# Nanobody design against a DUF5753 domain-containing protein

Target sequence (from Streptomycetaceae, possibly a single domain of the protein): MPYISLEESASGVTDYSCTFLMGLLQTPEYAAAVMRASFPRETEDQIKERVELRMRRQAVLERDDPPLLWVIVHEAVLRTAVGGAAVMVGQIDHLMVLMQSPHVTLQVLPYKAGAAPSHLPFTLLALDGKPHAVYAETPTHGGQVDKTPSVVASAVNMFDRLRMAACSEEESLVLIRKIMEDHAK

Starting nanobody sequence: QVQLVESGGGSVQPGESLRLSCQASGRLFRFATMAWYRQAPGKQRELVARIYRSDFAAYGDSAWGRFTISRDNTRNTVYLQMTSLNVEDTAVYYCNGEKPRRYIYDEDYAYWGRGTQVTVSS

Predicted starting complex, target first:
């Protein structure tokens, strides 16, 4: 609830993905596969409704002044066969298309970087170019939005450390193409 | 409305080559995943090759090593270069385009051409 309103008004969205791709980057097929795993007792109609809601959020990327989106994705996320090989090939193709936008930066944190500075995913939201809020999920209570300045500053520092460990954009594209090929085999 | 028109089919002898073309109308060609499928008499339609928006190409087992898919976004055309043809390649070849969809059940995202016949016989 508060998160979606913040996302819609953000000037920048910064994300670290270590389990699944963030929702703004997901194809419908990838989103459906994640949601089936998360909600195994729901009907197919309930899953489709969740997917529709997620896809509607992506309209923020299509507006005239889209937020600057900076995403670091752990290599493991791209190698996990969410929905099977065909779904992953389509999902990775979508990422490569998004990477052509001047508003999107995507980097891969490779396996060889070793222990990541964060073992949990998180999202930073900026308003008017200034870091404003951190969103993170908890194991037991869903997502939490935290605007506390010291928490936001800690998340900024953590993302900076992730950036230093990640592949460059060019190196990331090379690795992403290889991972796409590996799924297609 | 998107229309896909195949051309380049015909009769050839085993070992020869053909190049199929598929011309797409409409502004959305560059946003579509394009593919060639084929259907031999009495068989199910099968994927021959697919080319994604990123120009990544994937091939069905029957095409491996012999066929090459490519696209030219300036001419809204996808090609299938077929080499080392054999009698088992005889089929109607169909062009397919799939636009990104927002919903799993959105049926408006896929388009098919009418097909072009390829016949390989000695």
């Amino acid at each position: 609830m508060p998160y979606i309103s913040l996302e819609e008004s953000a000037s920048g969205v910064t994300d670290y993905s270590c389990t699944f791709l963030m929702g703004l980057l997901q194809t419908p097929e990838y989103a459906a596969a994640v949601m089936r795993a998360s909600f195994p007792r729901e009907t197919e109609d309930q899953i489709k409704e969740r997917v529709e809601l997620r896809m509607r959020r992506q309209a923020v990327l299509e507006r005239d002044d889209p937020p600057l989106l900076w995403v670091i994705v752990h290599e493991a996320v791209l190698r996990t066969a969410v929905g099977g090989a065909a779904v992953m090939v389509g999902q990775i193709d979508h990422l490569m298309v998004l990477m052509q936008s001047p508003h999107v930066t995507l980097q891969v944190l490779p396996y060889k970087a070793g222990a990541a500075p964060s073992h949990l995913p998180f999202t930073l939201l900026a308003l008017d170019g200034k870091p404003h809020a951190v969103y993170a999920e908890t194991p037991t209570h869903g997502g939490q939005v935290d605007k506390t300045p010291s928490v936001v500053a800690s998340a900024v520092n953590m993302f900076d450390r992730l950036r230093m460990a990640a592949c460059s954009e060019e190196e990331s594209l090379v690795l992403i193409r290889k991972i796409m090929e590996d799924h297609a085999k | 409305q998107v229309q896909l028109v195949e051309s380049g089919g015909g009769s050839v002898q085993p070992g020869e080559s053909l190049r199929l073309s598929c011309q797409a109308s409409g502004r959305l060609f560059r946003f579509a995943t394009m593919a060639w499928y084929r259907q031999a008499p009495g068989k199910q339609r099968e994927l021959v090759a697919r080319i994604y928006r990123s120009d990544f190409a994937a091939y069905g087992d029957s095409a491996w090593g012999r066929f090459t898919i490519s696209r030219d976004n300036t001419r809204n055309t996808v090609y299938l270069q077929m080499t080392s043809l054999n009698v088992e390649d005889t089929a109607v070849y169909y062009c397919n385009g799939e636009k990104p969809r927002r919903y799993i059940y959105d049926e408006d995202y896929a388009y098919w051409g009418r097909g072009t016949q390829v016949t390989v016989s000695s």

The site was mostly helical. One patch included target V89, D93, H94, M96, V97, M180, E181 and A184, and faced the nanobody's CDR2. Another included target T27, P28, E29, A32, R36, K48, V51 and E52, and faced CDR3.

Nothing was tested at the bench: all structures and binding outcomes were computed. Residues are numbered sequentially along each chain, without an antibody numbering scheme. Every mutation was in the binder, and each candidate was built from and compared with the current lead, initially the starting nanobody.

## 1. Y52M

Predicted affinity fell with Y52M. The CDR2 tyrosine had rested against target V89 and D93, whereas methionine reached only D93. A flexible chain probably covered this surface less well than a broad ring.

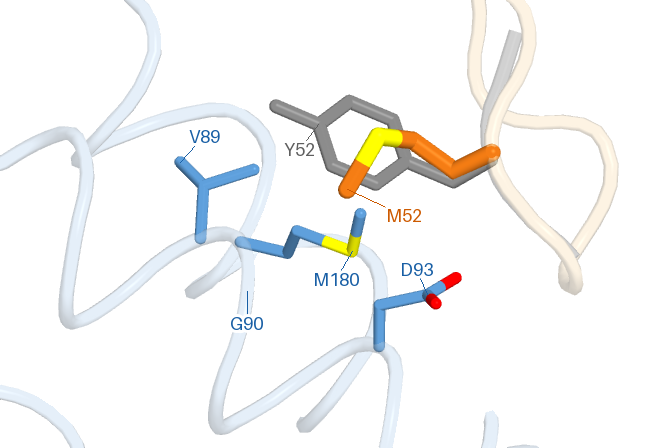
Y52M near target V89, G90, D93 and M180, with the old side chain in gray, the new one in orange and target residues in blue. Each close-up shows one of several predicted models, with close polar atoms joined by dashes; the text goes by what most predictions agree on, which may be fewer bonds.

## 2. T33A + P100Y + Y103F

T33A + P100Y + Y103F raised predicted affinity and became the current lead. In CDR3, Y100 lay against target T27 and P28, where proline had made no steady contact, and position 103 moved from target E52 to K48. CDR1 position 33 had no lasting contact in either form.

The pose shifted: binder R101 gained a backbone hydrogen bond to target E29, while salt bridges from binder R53 to target D93 and binder R102 to target E62 disappeared. A ring against a proline is favorable packing, but no mutation could be credited alone.

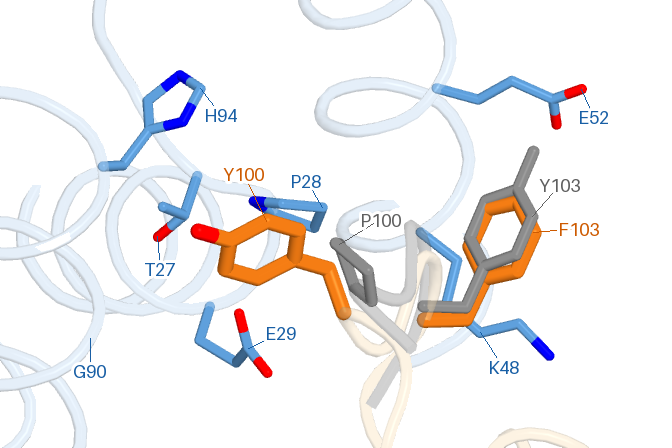
P100Y and Y103F near target T27, P28, E29, K48 and E52, with the old binder laid onto the new pose.

## 3. R101G

R101G was predicted to destabilize the complex severely. Arginine had leaned on target E29 and formed a backbone hydrogen bond to it. The variant had no reliable pose, so its contacts could not explain the loss.

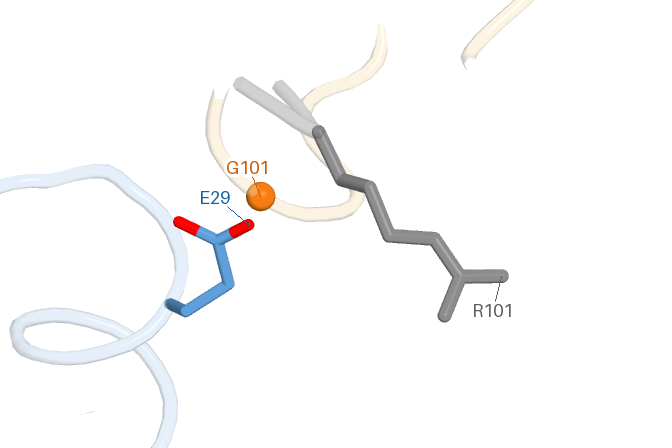
R101G beside target E29, with the variant laid onto the earlier pose.

## 4. Y100P + F103Y + I104A

Predicted binding was reduced by Y100P + F103Y + I104A. Binder position 100 lost target T27 and P28, position 103 returned from target K48 to E52, and alanine no longer reached target R36 as I104 had. Binder R101 traded its backbone hydrogen bond to target E29 for a salt bridge, which apparently did not compensate for the lost packing.

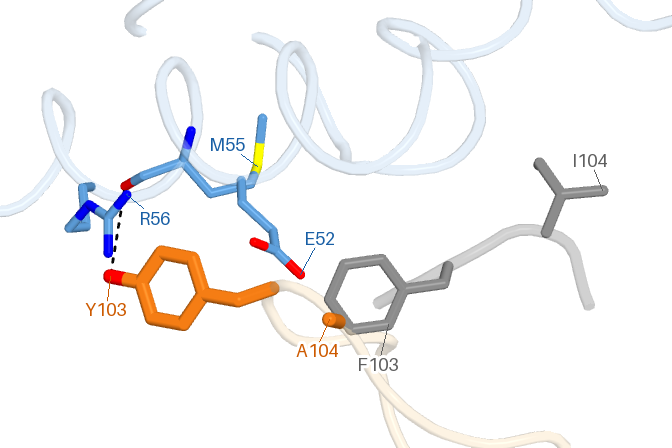
F103Y and I104A near target E52, M55 and R56, with the old binder laid onto the new pose.

## 5. Y52S + F56W + Y100H

With Y52S + F56W + Y100H, predicted affinity was far lower, and no dependable pose emerged. The binder's Y52 had covered target V89 and D93, its F56 target V89, M180, E181 and A184, and its Y100 target T27 and P28. Both patches were disturbed at once, so the cause could not be assigned.

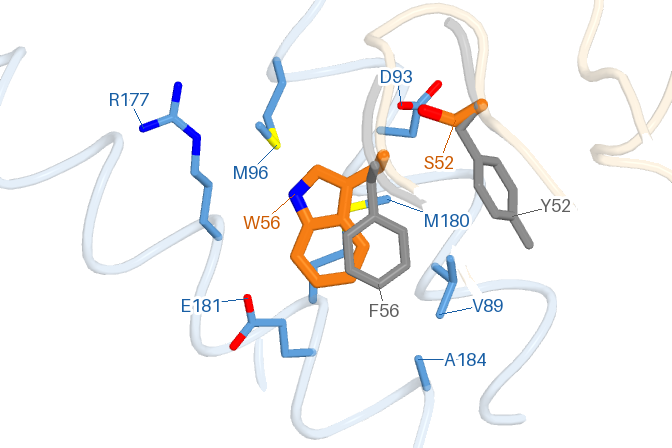
F56W and Y52S near target V89, D93, M180, E181 and A184, with the variant laid onto the earlier pose.

## 6. R101M

R101M lowered predicted affinity. Methionine settled against target P28 instead of E29, the backbone hydrogen bond was gone, and binder Y100 lost its own contact with P28. The new side chain may have competed with its neighbor for that surface.

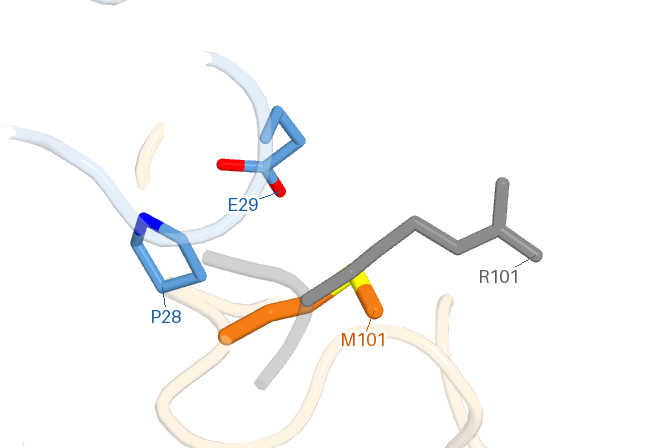
R101M beside target P28 and E29.

## 7. A58M + Y105F

Predicted binding was essentially unchanged by A58M + Y105F, and the current lead stayed. In CDR2, methionine reached target A184, which alanine had not. In CDR3, phenylalanine lost the tyrosine's faint touch on target E44, while binder I104 picked up target E52. The effects were either small or offsetting.

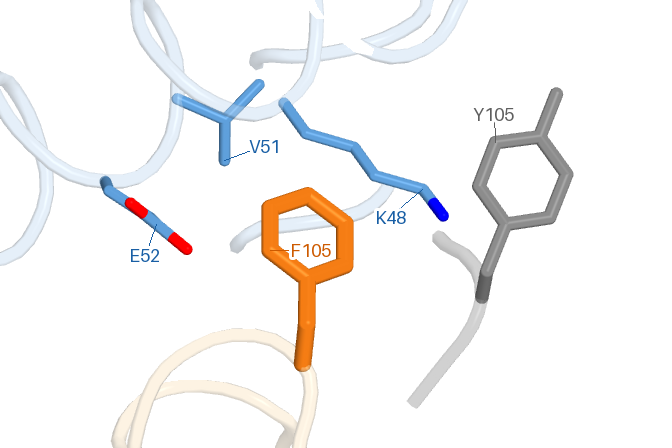
Y105F near target K48, V51 and E52, with the old binder laid onto the new pose.

## 8. F29S

Predicted affinity was lower with F29S. Neither residue at this CDR1 position touched the target steadily, so contacts did not explain the result. The phenylalanine may have supported the nanobody's own loop structure.

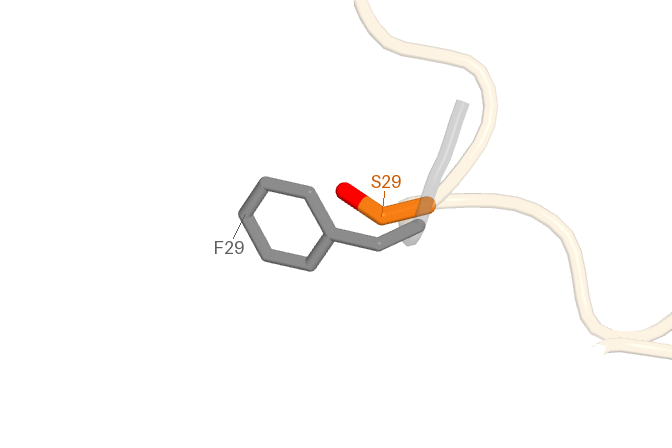
F29S, with no target residue close enough to be drawn.

## 9. R102I

R102I left predicted affinity about the same and was not kept. Arginine had only grazed target P28, V51 and E52, whereas isoleucine sat against the nonpolar P28 and V51. Binder F103 gained target R36 and E44, but binder F56 lost target V89, perhaps cancelling any benefit.

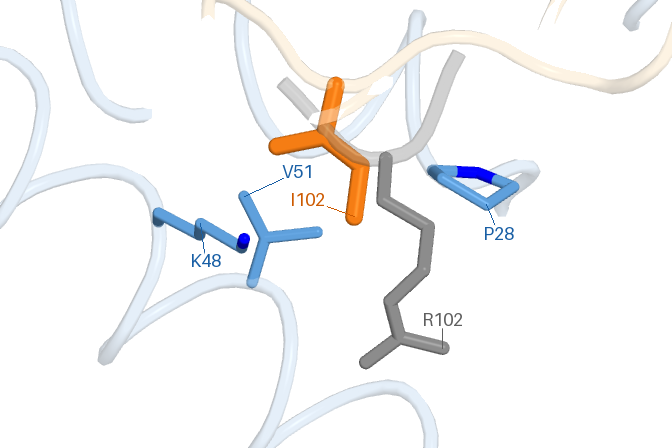
R102I near target P28, K48 and V51, with the old binder laid onto the new pose.

## 10. Y52G

Predicted affinity fell sharply with Y52G. Glycine lost target V89 and scarcely met D93. The pose shifted, and binder F56 came away from target V89 and A184. Together with the milder loss for methionine, this suggested that the tyrosine's bulk helped seat all of CDR2.

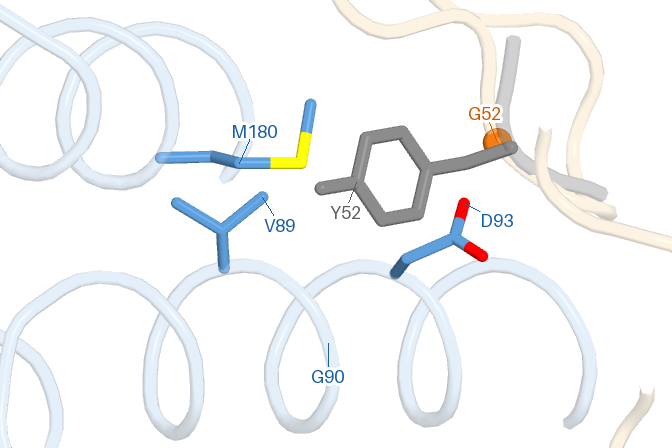
Y52G near target V89, G90, D93 and M180.

## 11. Y52D + R53W + Y105M

Y52D + R53W + Y105M was predicted to destabilize the complex greatly, and the candidate could not be placed with confidence. The mutations replaced the ring over target V89 and D93, the arginine whose backbone bonded to D93, and a tyrosine that brushed target E44. An aspartate near target D93 could have been repelled, although that effect was not isolated.

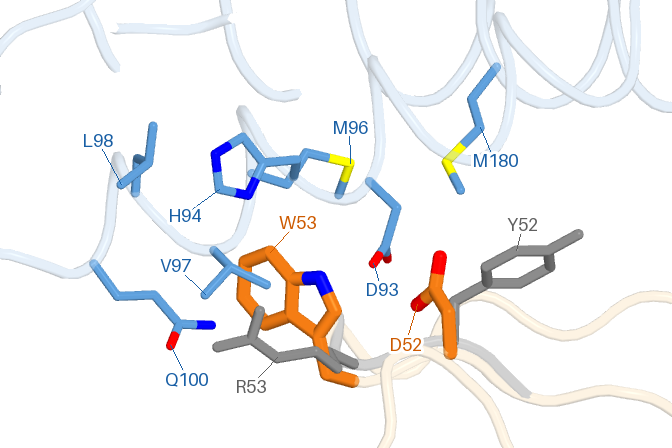
R53W and Y52D near target D93, H94, M96 and V97, with the variant laid onto the earlier pose.

## 12. F56V + Y100N + Y105M

Predicted binding was much reduced by F56V + Y100N + Y105M. Valine retained only target M180 from the hollow that phenylalanine had filled, and asparagine lost target T27 and P28. Methionine reached target K48 in a shifted pose. Losing an aromatic ring at each patch probably outweighed that gain.

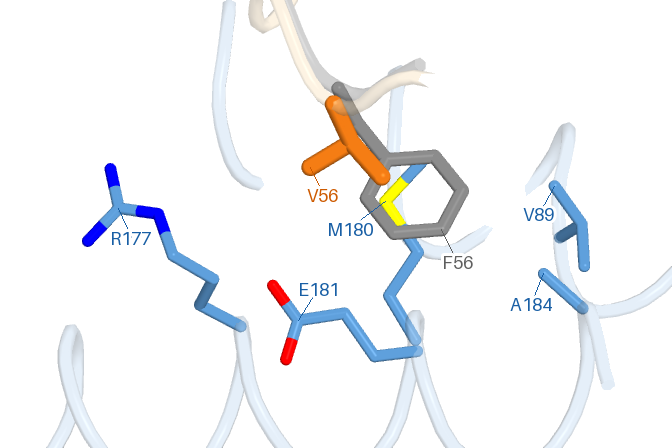
F56V near target V89, R177, M180, E181 and A184.

## 13. Y100G + I104E

Y100G + I104E gave lower predicted affinity. Glycine gave up target T27 and P28, and glutamate made no steady contact with target R36 despite their opposite charges. As the pose shifted, binder R101 moved onto target P28 and lost its backbone bond to E29, and binder F103 left target K48. CDR3 seemed to depend on the packing that was removed.

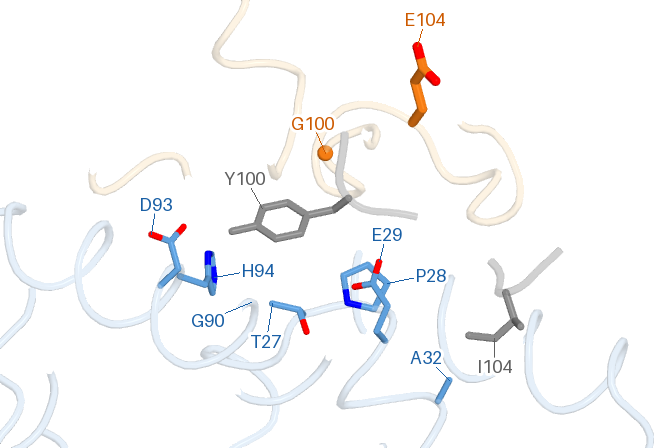
Y100G and I104E near target T27, P28, E29 and A32.

## 14. A58M

A58M alone was predicted to stabilize the complex and became the current lead. The longer nonpolar side chain reached target A184, extending the surface already covered by binder F56. In hindsight, Y105F had probably masked this benefit in candidate 7.

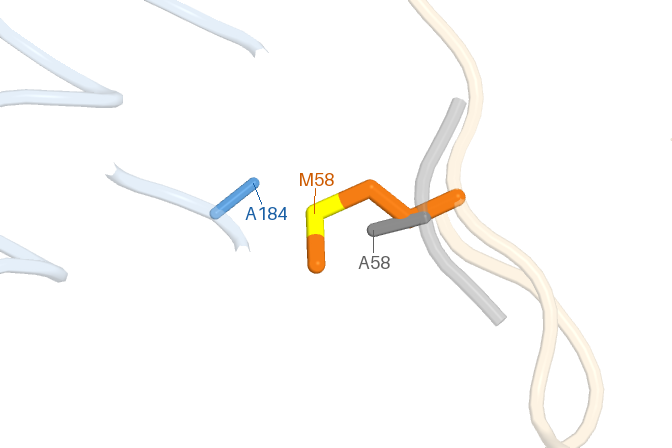
A58M beside target A184.

## 15. R53Y

Predicted affinity dropped steeply with R53Y. Tyrosine lay against target V97, but the backbone hydrogen bond to target D93 was lost and the pose shifted. Binder M58 left target A184, and binder Y100 swung from target T27 and P28 to H94. New contacts from binder R101 to target E29 (a salt bridge) and binder F103 to target E52 did not make up the loss. A bulky ring here seemed to unseat CDR2.

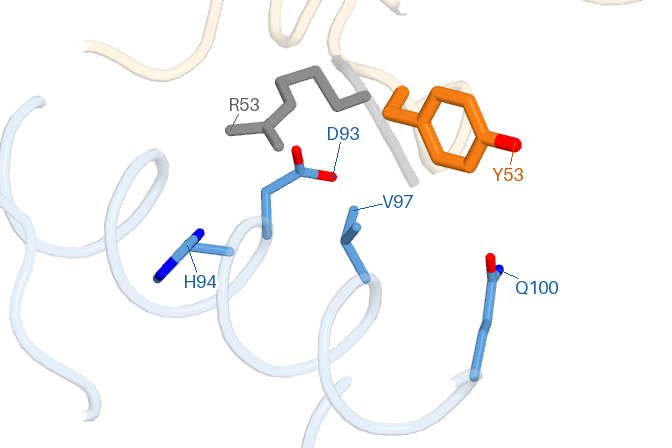
R53Y near target D93, H94, V97 and Q100.

## 16. D55G + R101G

Predicted binding was improved by D55G + R101G, which became the current lead. CDR2 position 55 had no steady target contact before or after. G101 kept the backbone hydrogen bond to target E29, which needs no side chain. Binder I104 moved from target R36 to E29 and A32, and binder Y105 gained target K48.

R101G alone had been strongly unfavorable in candidate 3, but here both G55 and M58 were present. Glycine may have eased the CDR2 turn or removed an unhelpful charge, though D55G was never tried alone.

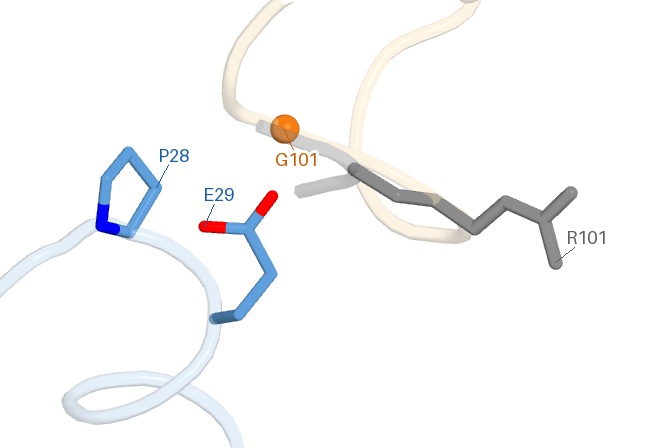
R101G beside target P28 and E29.

## 17. G101S + D106I

G101S + D106I made predicted affinity fall a long way. Serine lost the backbone hydrogen bond to target E29 and only skimmed P28, while isoleucine could not replace the salt bridge from binder D106 to target K48. Either loss could have loosened CDR3.

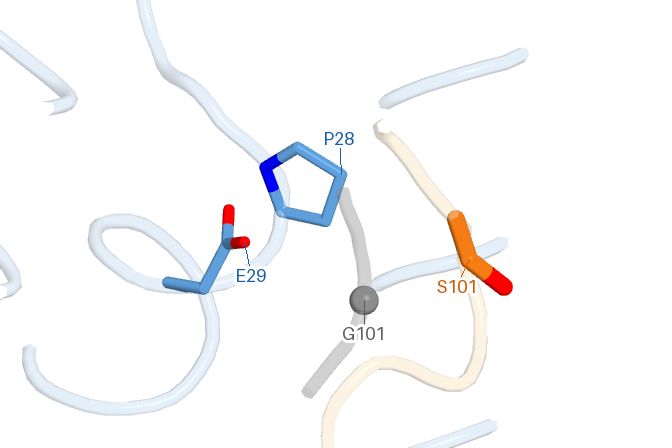
G101S beside target P28 and E29.

## The final design

Candidate 16 was the best overall, carrying T33A + D55G + A58M + P100Y + R101G + Y103F. Its predicted affinity was far higher than that of the starting nanobody, and its interface was modelled with confidence.

Final nanobody sequence: QVQLVESGGGSVQPGESLRLSCQASGRLFRFAAMAWYRQAPGKQRELVARIYRSGFAMYGDSAWGRFTISRDNTRNTVYLQMTSLNVEDTAVYYCNGEKYGRFIYDEDYAYWGRGTQVTVSS

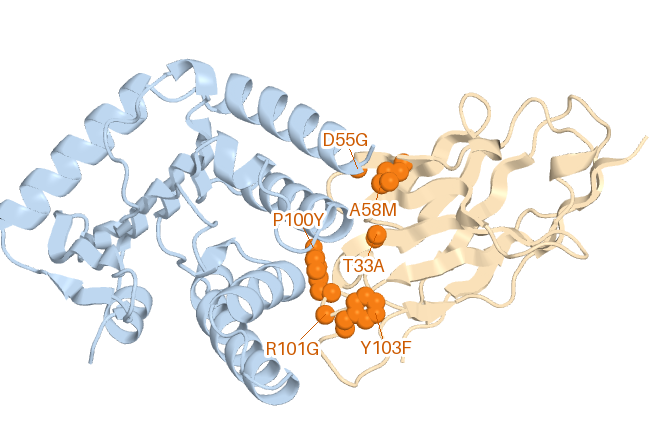
The final complex, with the target in pale blue, the binder in pale orange and side chains that differ from the start as orange spheres.

## What this target wants from a binder

In CDR2, the predictions favored aromatic and nonpolar cover around hydrogen bonds to target D93. Binder Y52 lay over target V89 and D93, F56 filled the hollow by target V89, M180, E181 and A184, and M58 extended the cover at A184. Binder R53 and S54 bonded to target D93 and rested against target V97 and M96, respectively. S54 was never varied.

In CDR3, they favored a tyrosine at 100 against target T27 and P28, and a backbone at 101 placed to bond with target E29. Nonpolar I104 met target E29, A32 and V51, aromatic Y105 met target P28, K48 and E52, and acidic D106 paired with target K48. Much of this evidence came from combined mutations, and glycine at 101 was favorable only alongside G55 and M58.

The predictions disfavored replacing the binder's Y52, placing a ring at 53, or swapping F29 for serine despite its lack of target contact. Candidates that replaced F56, Y100, I104 or D106, always with other mutations, also lost ground. Extra contacts were of little predicted value when they came at the expense of these anchors.